Student: The target is a YgjP-like metallopeptidase domain-containing protein from Bacillota: MTLENGDILFYLGEKRILNVIREQRSRAKVKCVLDRILMWVPYEADYAFKRECLEKWYRKEALSLIEEKAGQFAESLAVHFENIRIKDQKSRWGSCSSKGNLNFNWRIIMAPEPVCDYVIIHELCHLIFMDHSVNFWNLVESACPRYQQYKKWLKENGKKLYPF

The starting nanobody is: QVQLQESGGGLVQAGGSLRLSCAASGYDLSKVPVGWYRQAPGKEREFVAAIAGGGITVYADSVKGRFTISRDNAKNTVYLQMNSLKPEDTAVYYCAAKDNLRHEFAYWGQGTQVTVSS

Predicted structure:
């Protein structure tokens, strides 16, 4: 993907059409309006500039969305977490520390909403079981009955979360 | 001061039933995960069942289908209904509640003895 007009991006599995708007400016602006991601850039902006602007926008969106969803799921599960941090770790989609700090790869917000929800619920379940025992997976299934298909989706489609 | 008190243990024949209760004072059990654990003589403490928010329950494989965890928030009490009891269920049963600030099961009852005779 070259980050040109008409490129397709994803937000919770839904298509977003990229519109690159070149004008006289020093700083970029990114805004989502309906099914479009509008990116205002300087006339001279190259791929690296556009990529950084778009990643910054996605990271901001991910933090807001994941905090809202994690808050709702945590309240529903009657668990408590401390902080959420946004990462770009290739080896995992999320993690949970023994001190209740959650980490998420921002790219999970490109995945279908149930898959994104599964990753968040998975990390929240670590607030009850800090391992990957049978008891942990039984809890995940109780909280997210279709979790195996979402886990499979990530295994088979994880590359689709790296369009840039 | 947080106190958890288990009750309902005793001696029962194999195939029988018991209902354990865990009543709390000084702590709202409706706001945290609550679990049952058990420890037989000479063995490590093991997970039995837990109840979280939204009616979410989880069971160890060894008790699935025989034990049911539930809670009555009005009484600030969690229950463990134990059916089809086996001699291997013989243990001291402990109620534990999560401390959300410490991120661990920090509050434990004194335990109640369950003995299943053959």
């Amino acid at each position: 993907m070259t980050l040109e007009n008409g490129d397709i991006l994803f937000y919770l599995g839904e298509k977003r059409i990229l519109n690159v708007i070149r004008e006289q400016r020093s700083r970029a602006k990114v805004k989502c309006v309906l099914d479009r991601i509008l990116m205002w850039v300087p006339y001279e902006a190259d791929y690296a500039f556009k990529r950084e602007c778009l990643e910054k926008w996605y990271r901001k969106e991910a933090l807001s969305l994941i905090e809202e969803k994690a808050g709702q799921f945590a309240e529903s599960l009657a668990v408590h977490f401390e902080n959420i941090r946004i990462k770009d770790q290739k080896s995992r989609w999320g993690s949970c520390s023994s001190k209740g700090n959650l980490n998420f790869n921002w790219r999970i917000i490109m995945a279908p909403e149930p898959v994104c929800d599964y990753v968040i619920i998975h990390e929240l379940c670590h607030l009850i079981f800090m391992d990957h025992s049978v008891n942990f997976w039984n809890l995940v299934e109780s909280a997210c009955p279709r979790y195996q298909q979402y886990k499979k989706w990530l295994k088979e489609n994880g590359k689709k979360l790296y369009p840039f | 001061q947080v106190q958890l008190q288990e009750s309902g243990g005793g001696l029962v024949q194999a195939g029988g039933s018991l209902r354990l209760s865990c009543a709390a004072s000084g702590y709202d059990l409706s706001k945290v995960p609550v679990g049952w654990y058990r420890q037989a003589p000479g063995k490590e403490r093991e997970f039995v069942a837990a109840i979280a928010g939204g009616g979410i329950t989880v069971y160890a494989d060894s008790v699935k289908g025989r034990f049911t965890i539930s809670r009555d928030n009005a009484k600030n009490t969690v229950y463990l209904q134990m059916n089809s009891l086996k001699p291997e269920d013989t243990a001291v049963y402990y109620c534990a509640a999560k401390d959300n600030l410490r991120h661990e099961f920090a509050y434990w009852g004194q335990g109640t003895q369950v003995t299943v005779s053959s």

Tutor: The structures and binding effects we discuss, however plausible, are computed rather than measured.

Student: Numbering each chain sequentially, the first step mutates the binder with G54E and V58R. G54 makes a backbone hydrogen bond with target S76, and V58 rests against target F129, N138 and L139. Is the variant predicted to bind more strongly or more weakly than the start?

Tutor: Far more weakly, so the start remains our reference, the best design so far. The variant has no reliable placement. A long, charged arginine may suit valine's largely nonpolar site poorly, though G54E could also contribute.

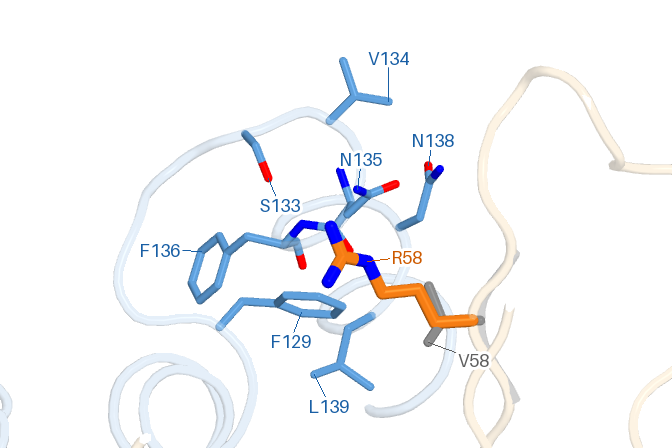
V58R is overlaid on the reference pose near target F129, N138 and L139, with the old side chain gray, the new one orange and target residues blue. Only one of the repeated predictions is pictured each time, with dashes for its possible hydrogen bonds; a bond that most other predictions lack is treated as absent in the text.

Student: Next come K98R and L101P in CDR3. K98 hydrogen-bonds to the backbone of target L127, while L101 grazes target E82. Would you expect these to help the binder engage?

Tutor: No, they should hinder it severely. No clear binding mode emerges. Arginine may fit differently, or proline may constrain the loop.

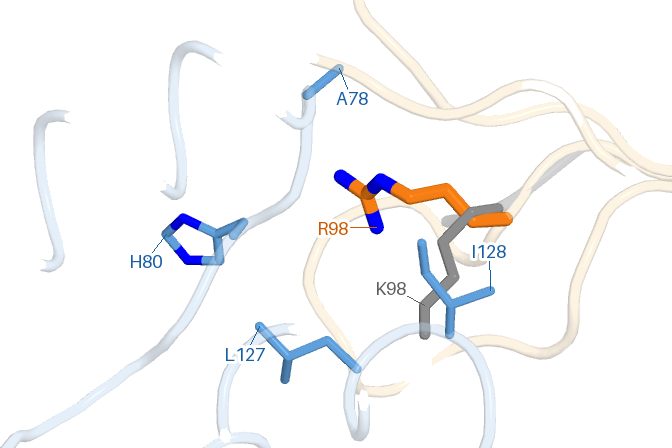
K98R is overlaid on the reference pose beside target L127 and I128.

Student: V32 lightly contacts target A78, and I56 lies against target L77 and S142. Are V32I and I56V likely to reinforce the interaction?

Tutor: No, they likely undermine it badly. Each adds or removes just one carbon, and without a dependable pose, the contacts cannot explain so large an effect.

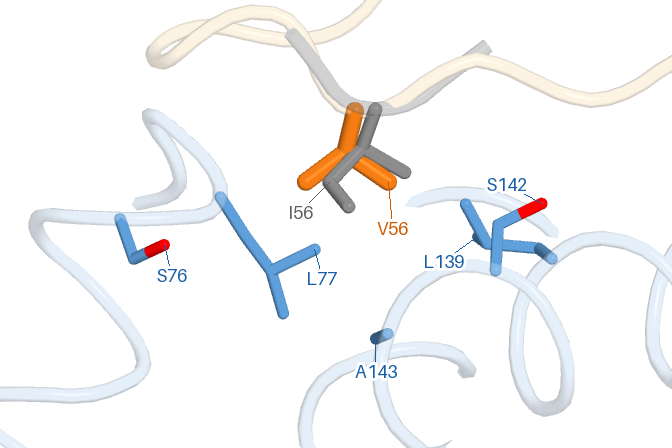
I56V is shown with target L77, S142 and A143.

Student: What about N100V with H103Y? Both original residues touch target H80. H103 also contacts target E82, K99 and G100, hydrogen-bonding to E82 and the K99 backbone. Is predicted binding stronger or weaker?

Tutor: Weaker. V100 still meets target H80, and Y103 adds contacts with target F81 and L127, but its hydrogen bond goes to the E82 backbone. Losing histidine's polar contacts may outweigh the extra packing, although neither mutation is isolated.

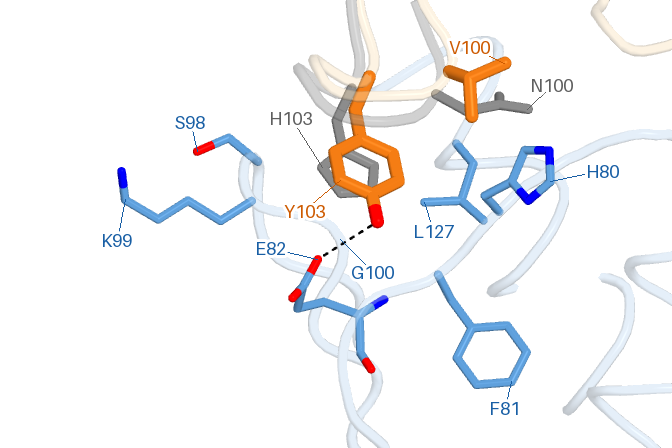
H103Y and N100V appear among target H80, E82 and K99.

Student: Would you expect V32T, G54L and H103R to help? They change the residues beside target A78, S76 and the E82/K99 patch, respectively.

Tutor: No, together they should greatly hinder engagement. The modelled complex is too uncertain to show which mutation is responsible.

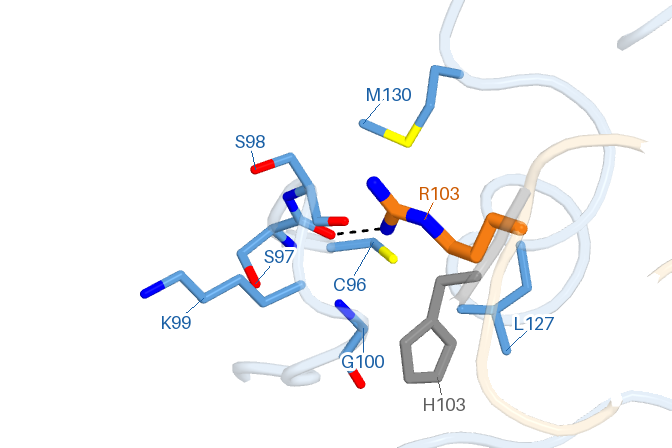
H103R is shown near target S98, K99 and G100.

Student: G53 shares a backbone hydrogen bond with target L77, Y59 skims target N135 and N138, and K98 bonds to target L127. Are G53I, Y59T and K98M likely to reinforce binding?

Tutor: No, it is likely much weakened, and no convincing pose remains. Methionine cannot donate lysine's side-chain hydrogen bond, and isoleucine might crowd CDR2's close backbone approach, but the cause is unresolved.

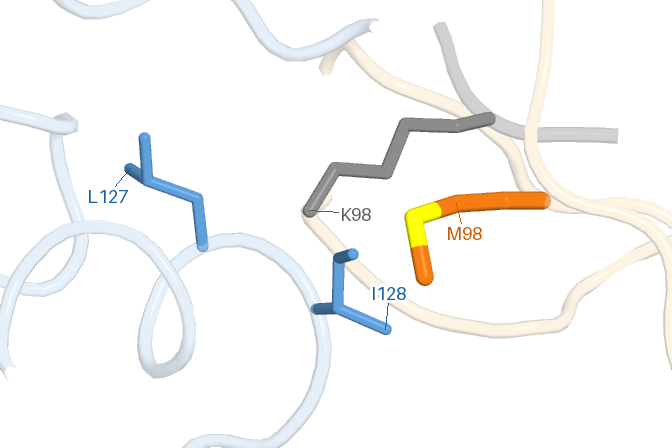
K98M appears beside target L127 and I128.

Student: Take P33G, Y59H and F105D. P33 sits against target V79 and I128, F105 also meets I128, and Y59 is near target N138. Is this a stronger or weaker binder in the predictions?

Tutor: A far weaker one, with no settled position. Removing two nonpolar partners of target I128, and putting a charge nearby, plausibly costs hydrophobic packing.

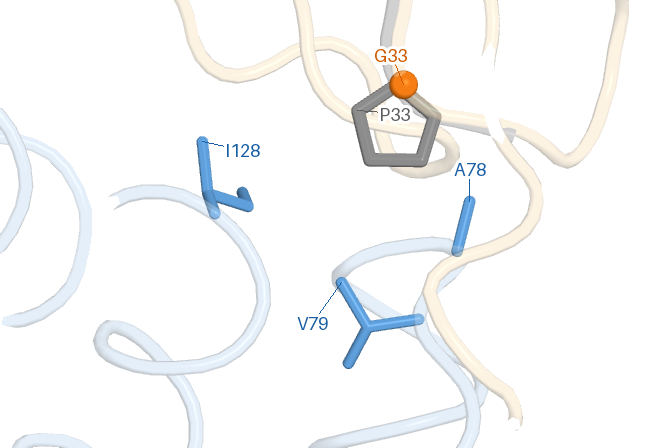
P33G is overlaid on the reference pose near target A78, V79 and I128.

Student: Should G54R, L101M and H103W help engagement? G54 bonds to target S76, L101 brushes target E82, and H103 bonds to target E82 and K99.

Tutor: No, they should hinder it greatly. The new contacts cannot be trusted. Tryptophan may be too bulky to reproduce histidine's hydrogen bonds, but the other mutations could matter too.

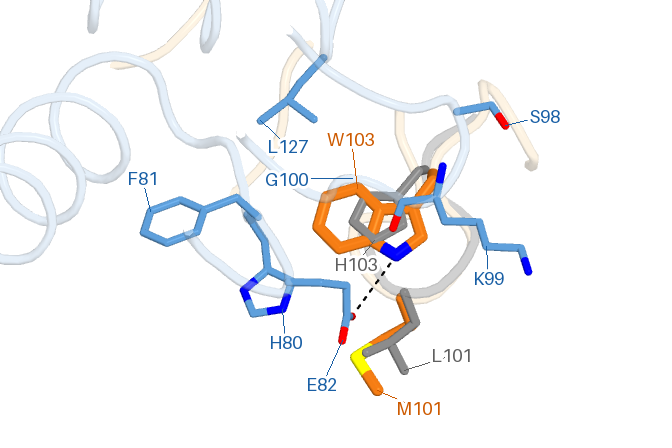
H103W and L101M are shown with target H80, E82 and K99.

Student: Now consider K98Y, N100P and H103R. K98 bonds to target L127, N100 leans on target H80, and H103 bonds to target E82 and K99. Is the interaction likely to be reinforced?

Tutor: Yes, likely reinforced, and this becomes the reference. R103 forms a salt bridge with target E82 and keeps the bond to the K99 backbone. Y98 both hydrogen-bonds to and packs against target L127, while P100 only grazes target H80. Pairing arginine with an acidic residue is a plausible gain. Yet H103R also appears in a much poorer variant, so its companions matter and the credit belongs to the set.

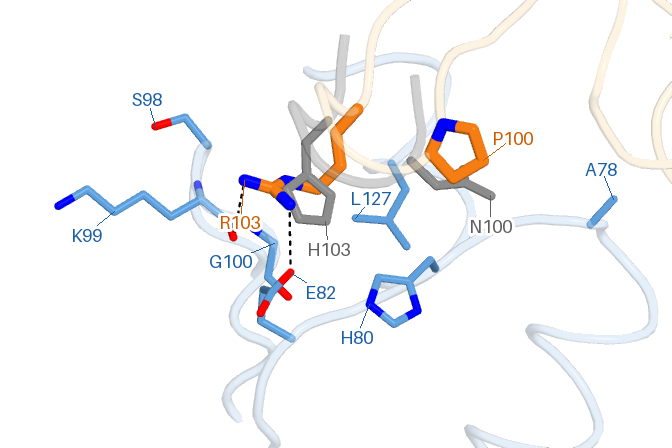
H103R and N100P appear among target H80, E82, K99 and L127.

Student: In this reference, Y59 hydrogen-bonds through its backbone to target N138, and P100 hardly reaches target H80. Do Y59F and P100A give a stronger or weaker predicted binder?

Tutor: Neither; it is predicted to bind about equally, so the reference stays. Both contacts persist, which makes sense because a backbone bond does not need tyrosine's hydroxyl.

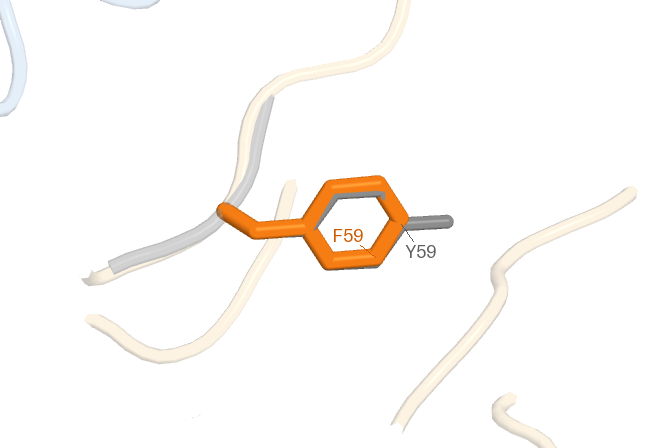
Y59F is shown with no target residue close enough to be drawn.

Student: Would you expect P100A to help alongside V58I? V58 nestles against target N138 and L139, and P100 has that faint contact with target H80.

Tutor: No, the pair should hinder engagement sharply, leaving no reliable pose. Since P100A seems tolerated in the previous step, V58I is the likelier cause. There may be little spare room against this target helix.

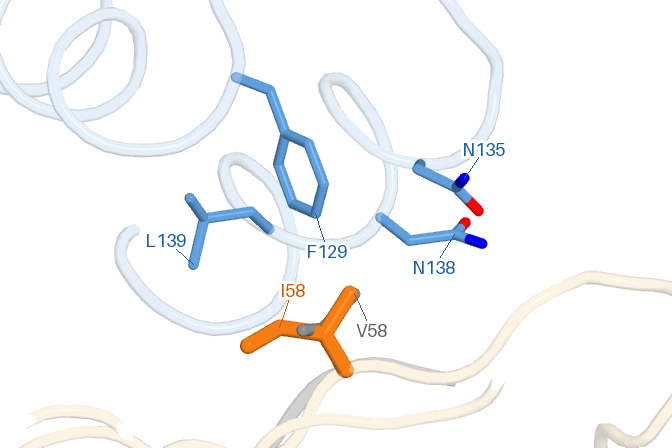
V58I appears beside target F129, N138 and L139.

Student: A52 touches target L77, while Y98 contacts target L127 and bonds to its backbone. Are A52M and Y98F likely to reinforce the interaction?

Tutor: Yes, they likely do, and both enter the reference. M52 reaches target L77, I128 and L139. F98 gives up the hydrogen bond and settles against target I128. Flexible methionine may fill a hydrophobic space that alanine leaves open. We cannot divide the credit, but the hydrogen bond from binder position 98 appears dispensable.

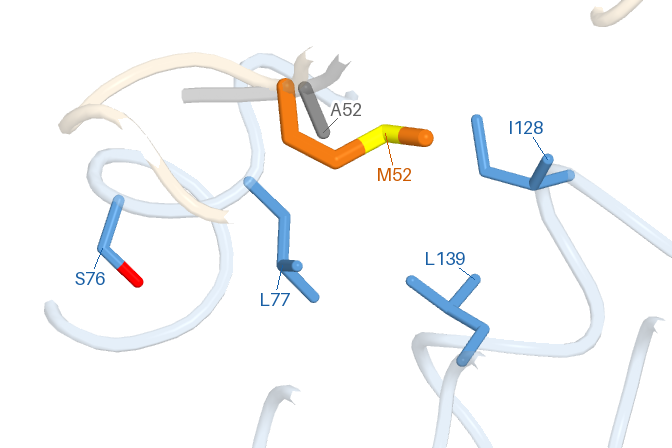
A52M is shown among target L77, I128 and L139.

Student: Next are G53M, F98V and P100M. Here G53 skims target S76, L77 and A78, F98 meets target I128, and P100 rests on target V79. Is predicted binding stronger or weaker?

Tutor: Far weaker. The binder shifts, with M53 against target A78 and I128, V98 against target F129, and M100 just reaching target L127. Binder F47 loses target F129 and N135. Added bulk at 53 and a missing ring at 98 may unseat the binder, costing more than the new contacts return.

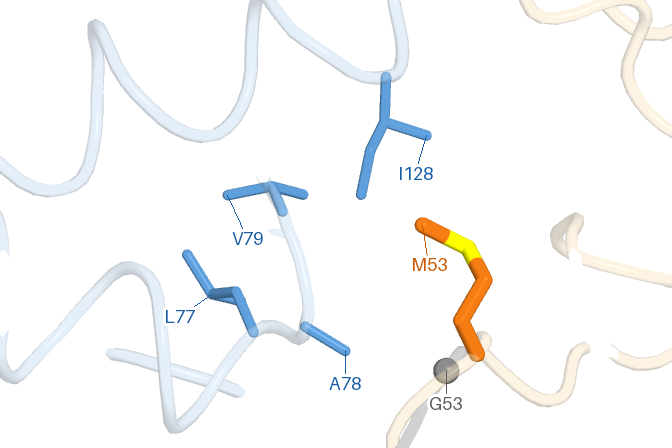
G53M is shown near target A78 and I128, with the reference binder overlaid on the new pose.

Student: Would P33L, V58P and Y59V be expected to help? P33 contacts target A78 and I128, V58 contacts target N138 and L139, and Y59's backbone bonds to that same N138.

Tutor: No, they should hinder binding greatly. L33 keeps only target I128, P58 meets target L139 and S142, and V59 retains its bond. Binder T57 loses its backbone bond to target S142, and the bond with target S76 moves from G54 to G53. Proline may distort CDR2, though its effect is not isolated.

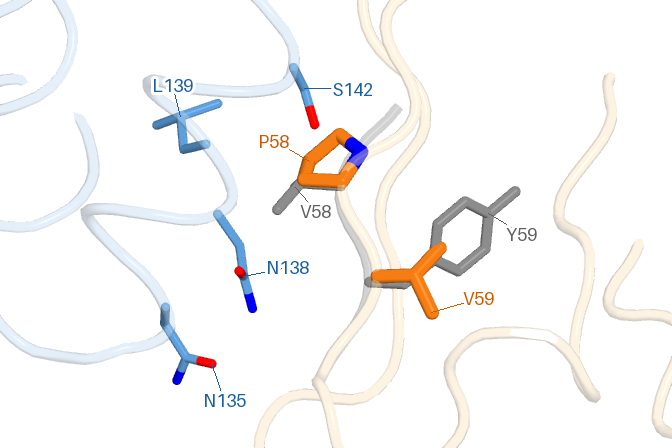
V58P and Y59V appear beside target N138, L139 and S142.

Student: G54 has its backbone bond with target S76, and L101 now lies against target H80. Are G54N and L101F likely to reinforce binding?

Tutor: Yes, binding is likely reinforced, and both join the reference. N54 keeps the backbone bond and adds packing and another hydrogen bond to target S76. F101 stays against target H80. A compact amide suits a serine partner, and an aromatic ring may cover histidine better; either could supply the gain.

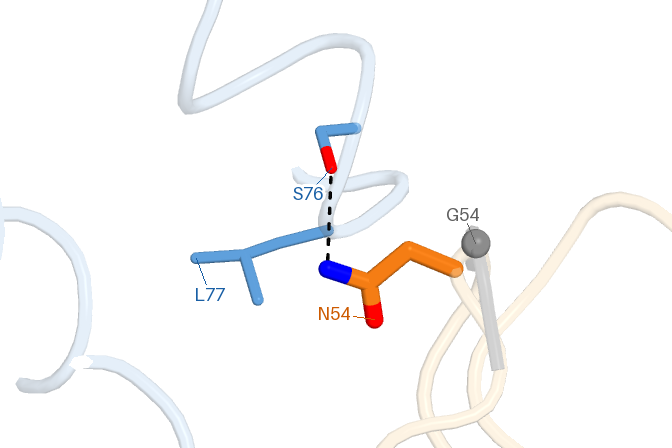
G54N is shown with target S76 and L77.

Student: What about G53W and R103A? G53 bonds backbone to backbone with target L77. R103 pairs with target E82 and bonds to the backbones of target S98 and K99. Is the predicted binder stronger or weaker?

Tutor: Far weaker, with no credible placement, so the reference stands. Alanine cannot make arginine's salt bridge or side-chain hydrogen bonds, and tryptophan probably obstructs the approach to target L77.

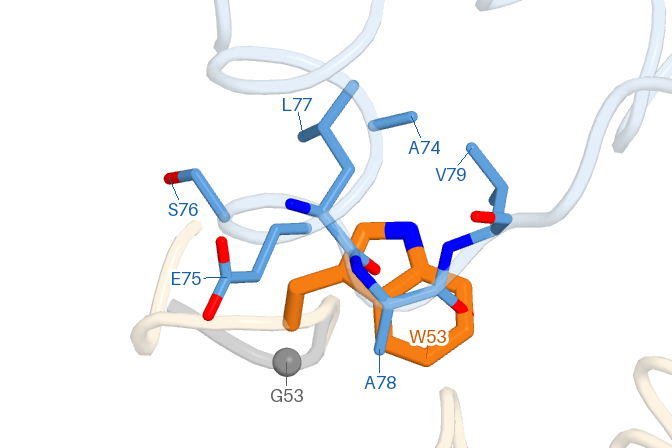
G53W is overlaid on the reference pose near target S76, L77 and A78.

Student: Which design is best overall?

Tutor: The one carrying A52M, G54N, K98F, N100P, L101F and H103R. It has a confidently modelled interface and is predicted to bind far better than the start.

Its sequence is: QVQLQESGGGLVQAGGSLRLSCAASGYDLSKVPVGWYRQAPGKEREFVAAIMGNGITVYADSVKGRFTISRDNAKNTVYLQMNSLKPEDTAVYYCAAFDPFRREFAYWGQGTQVTVSS

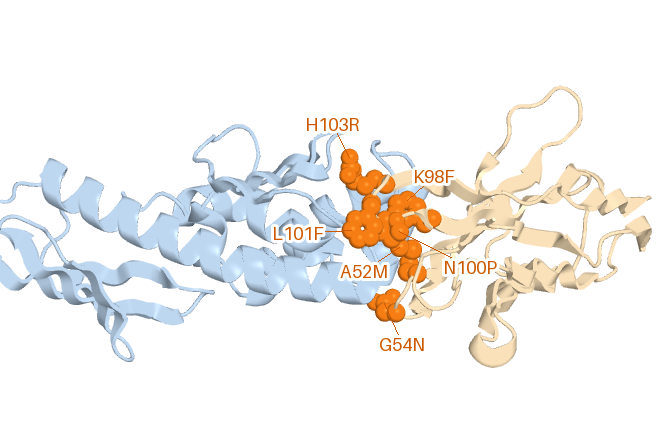
The whole final complex shows the target in pale blue and the binder in pale orange, with side chains that differ from the start as orange spheres.

Student: So what does this target want from a binder?

Tutor: The predictions favor nonpolar cover for target L77, I128 and L139, supplied by binder P33, M52, I56, V58 and F98. In CDR3, they favor arginine at 103 facing target E82, with P100 against target V79 and an aromatic F101 against target H80. In CDR2, they favor a backbone lying close enough to hydrogen-bond to the target helices, with glycine at 53 and a small polar asparagine at 54. From the framework, F47 packs against target F129 and N135, while D61 and K64 bond to target N138.

They disfavor variants that add bulk at binder position 53, replace V58, strip nonpolar contacts from target I128, or remove the polar reach of binder residue 103. Because every step combines mutations, these preferences for single positions remain inferences.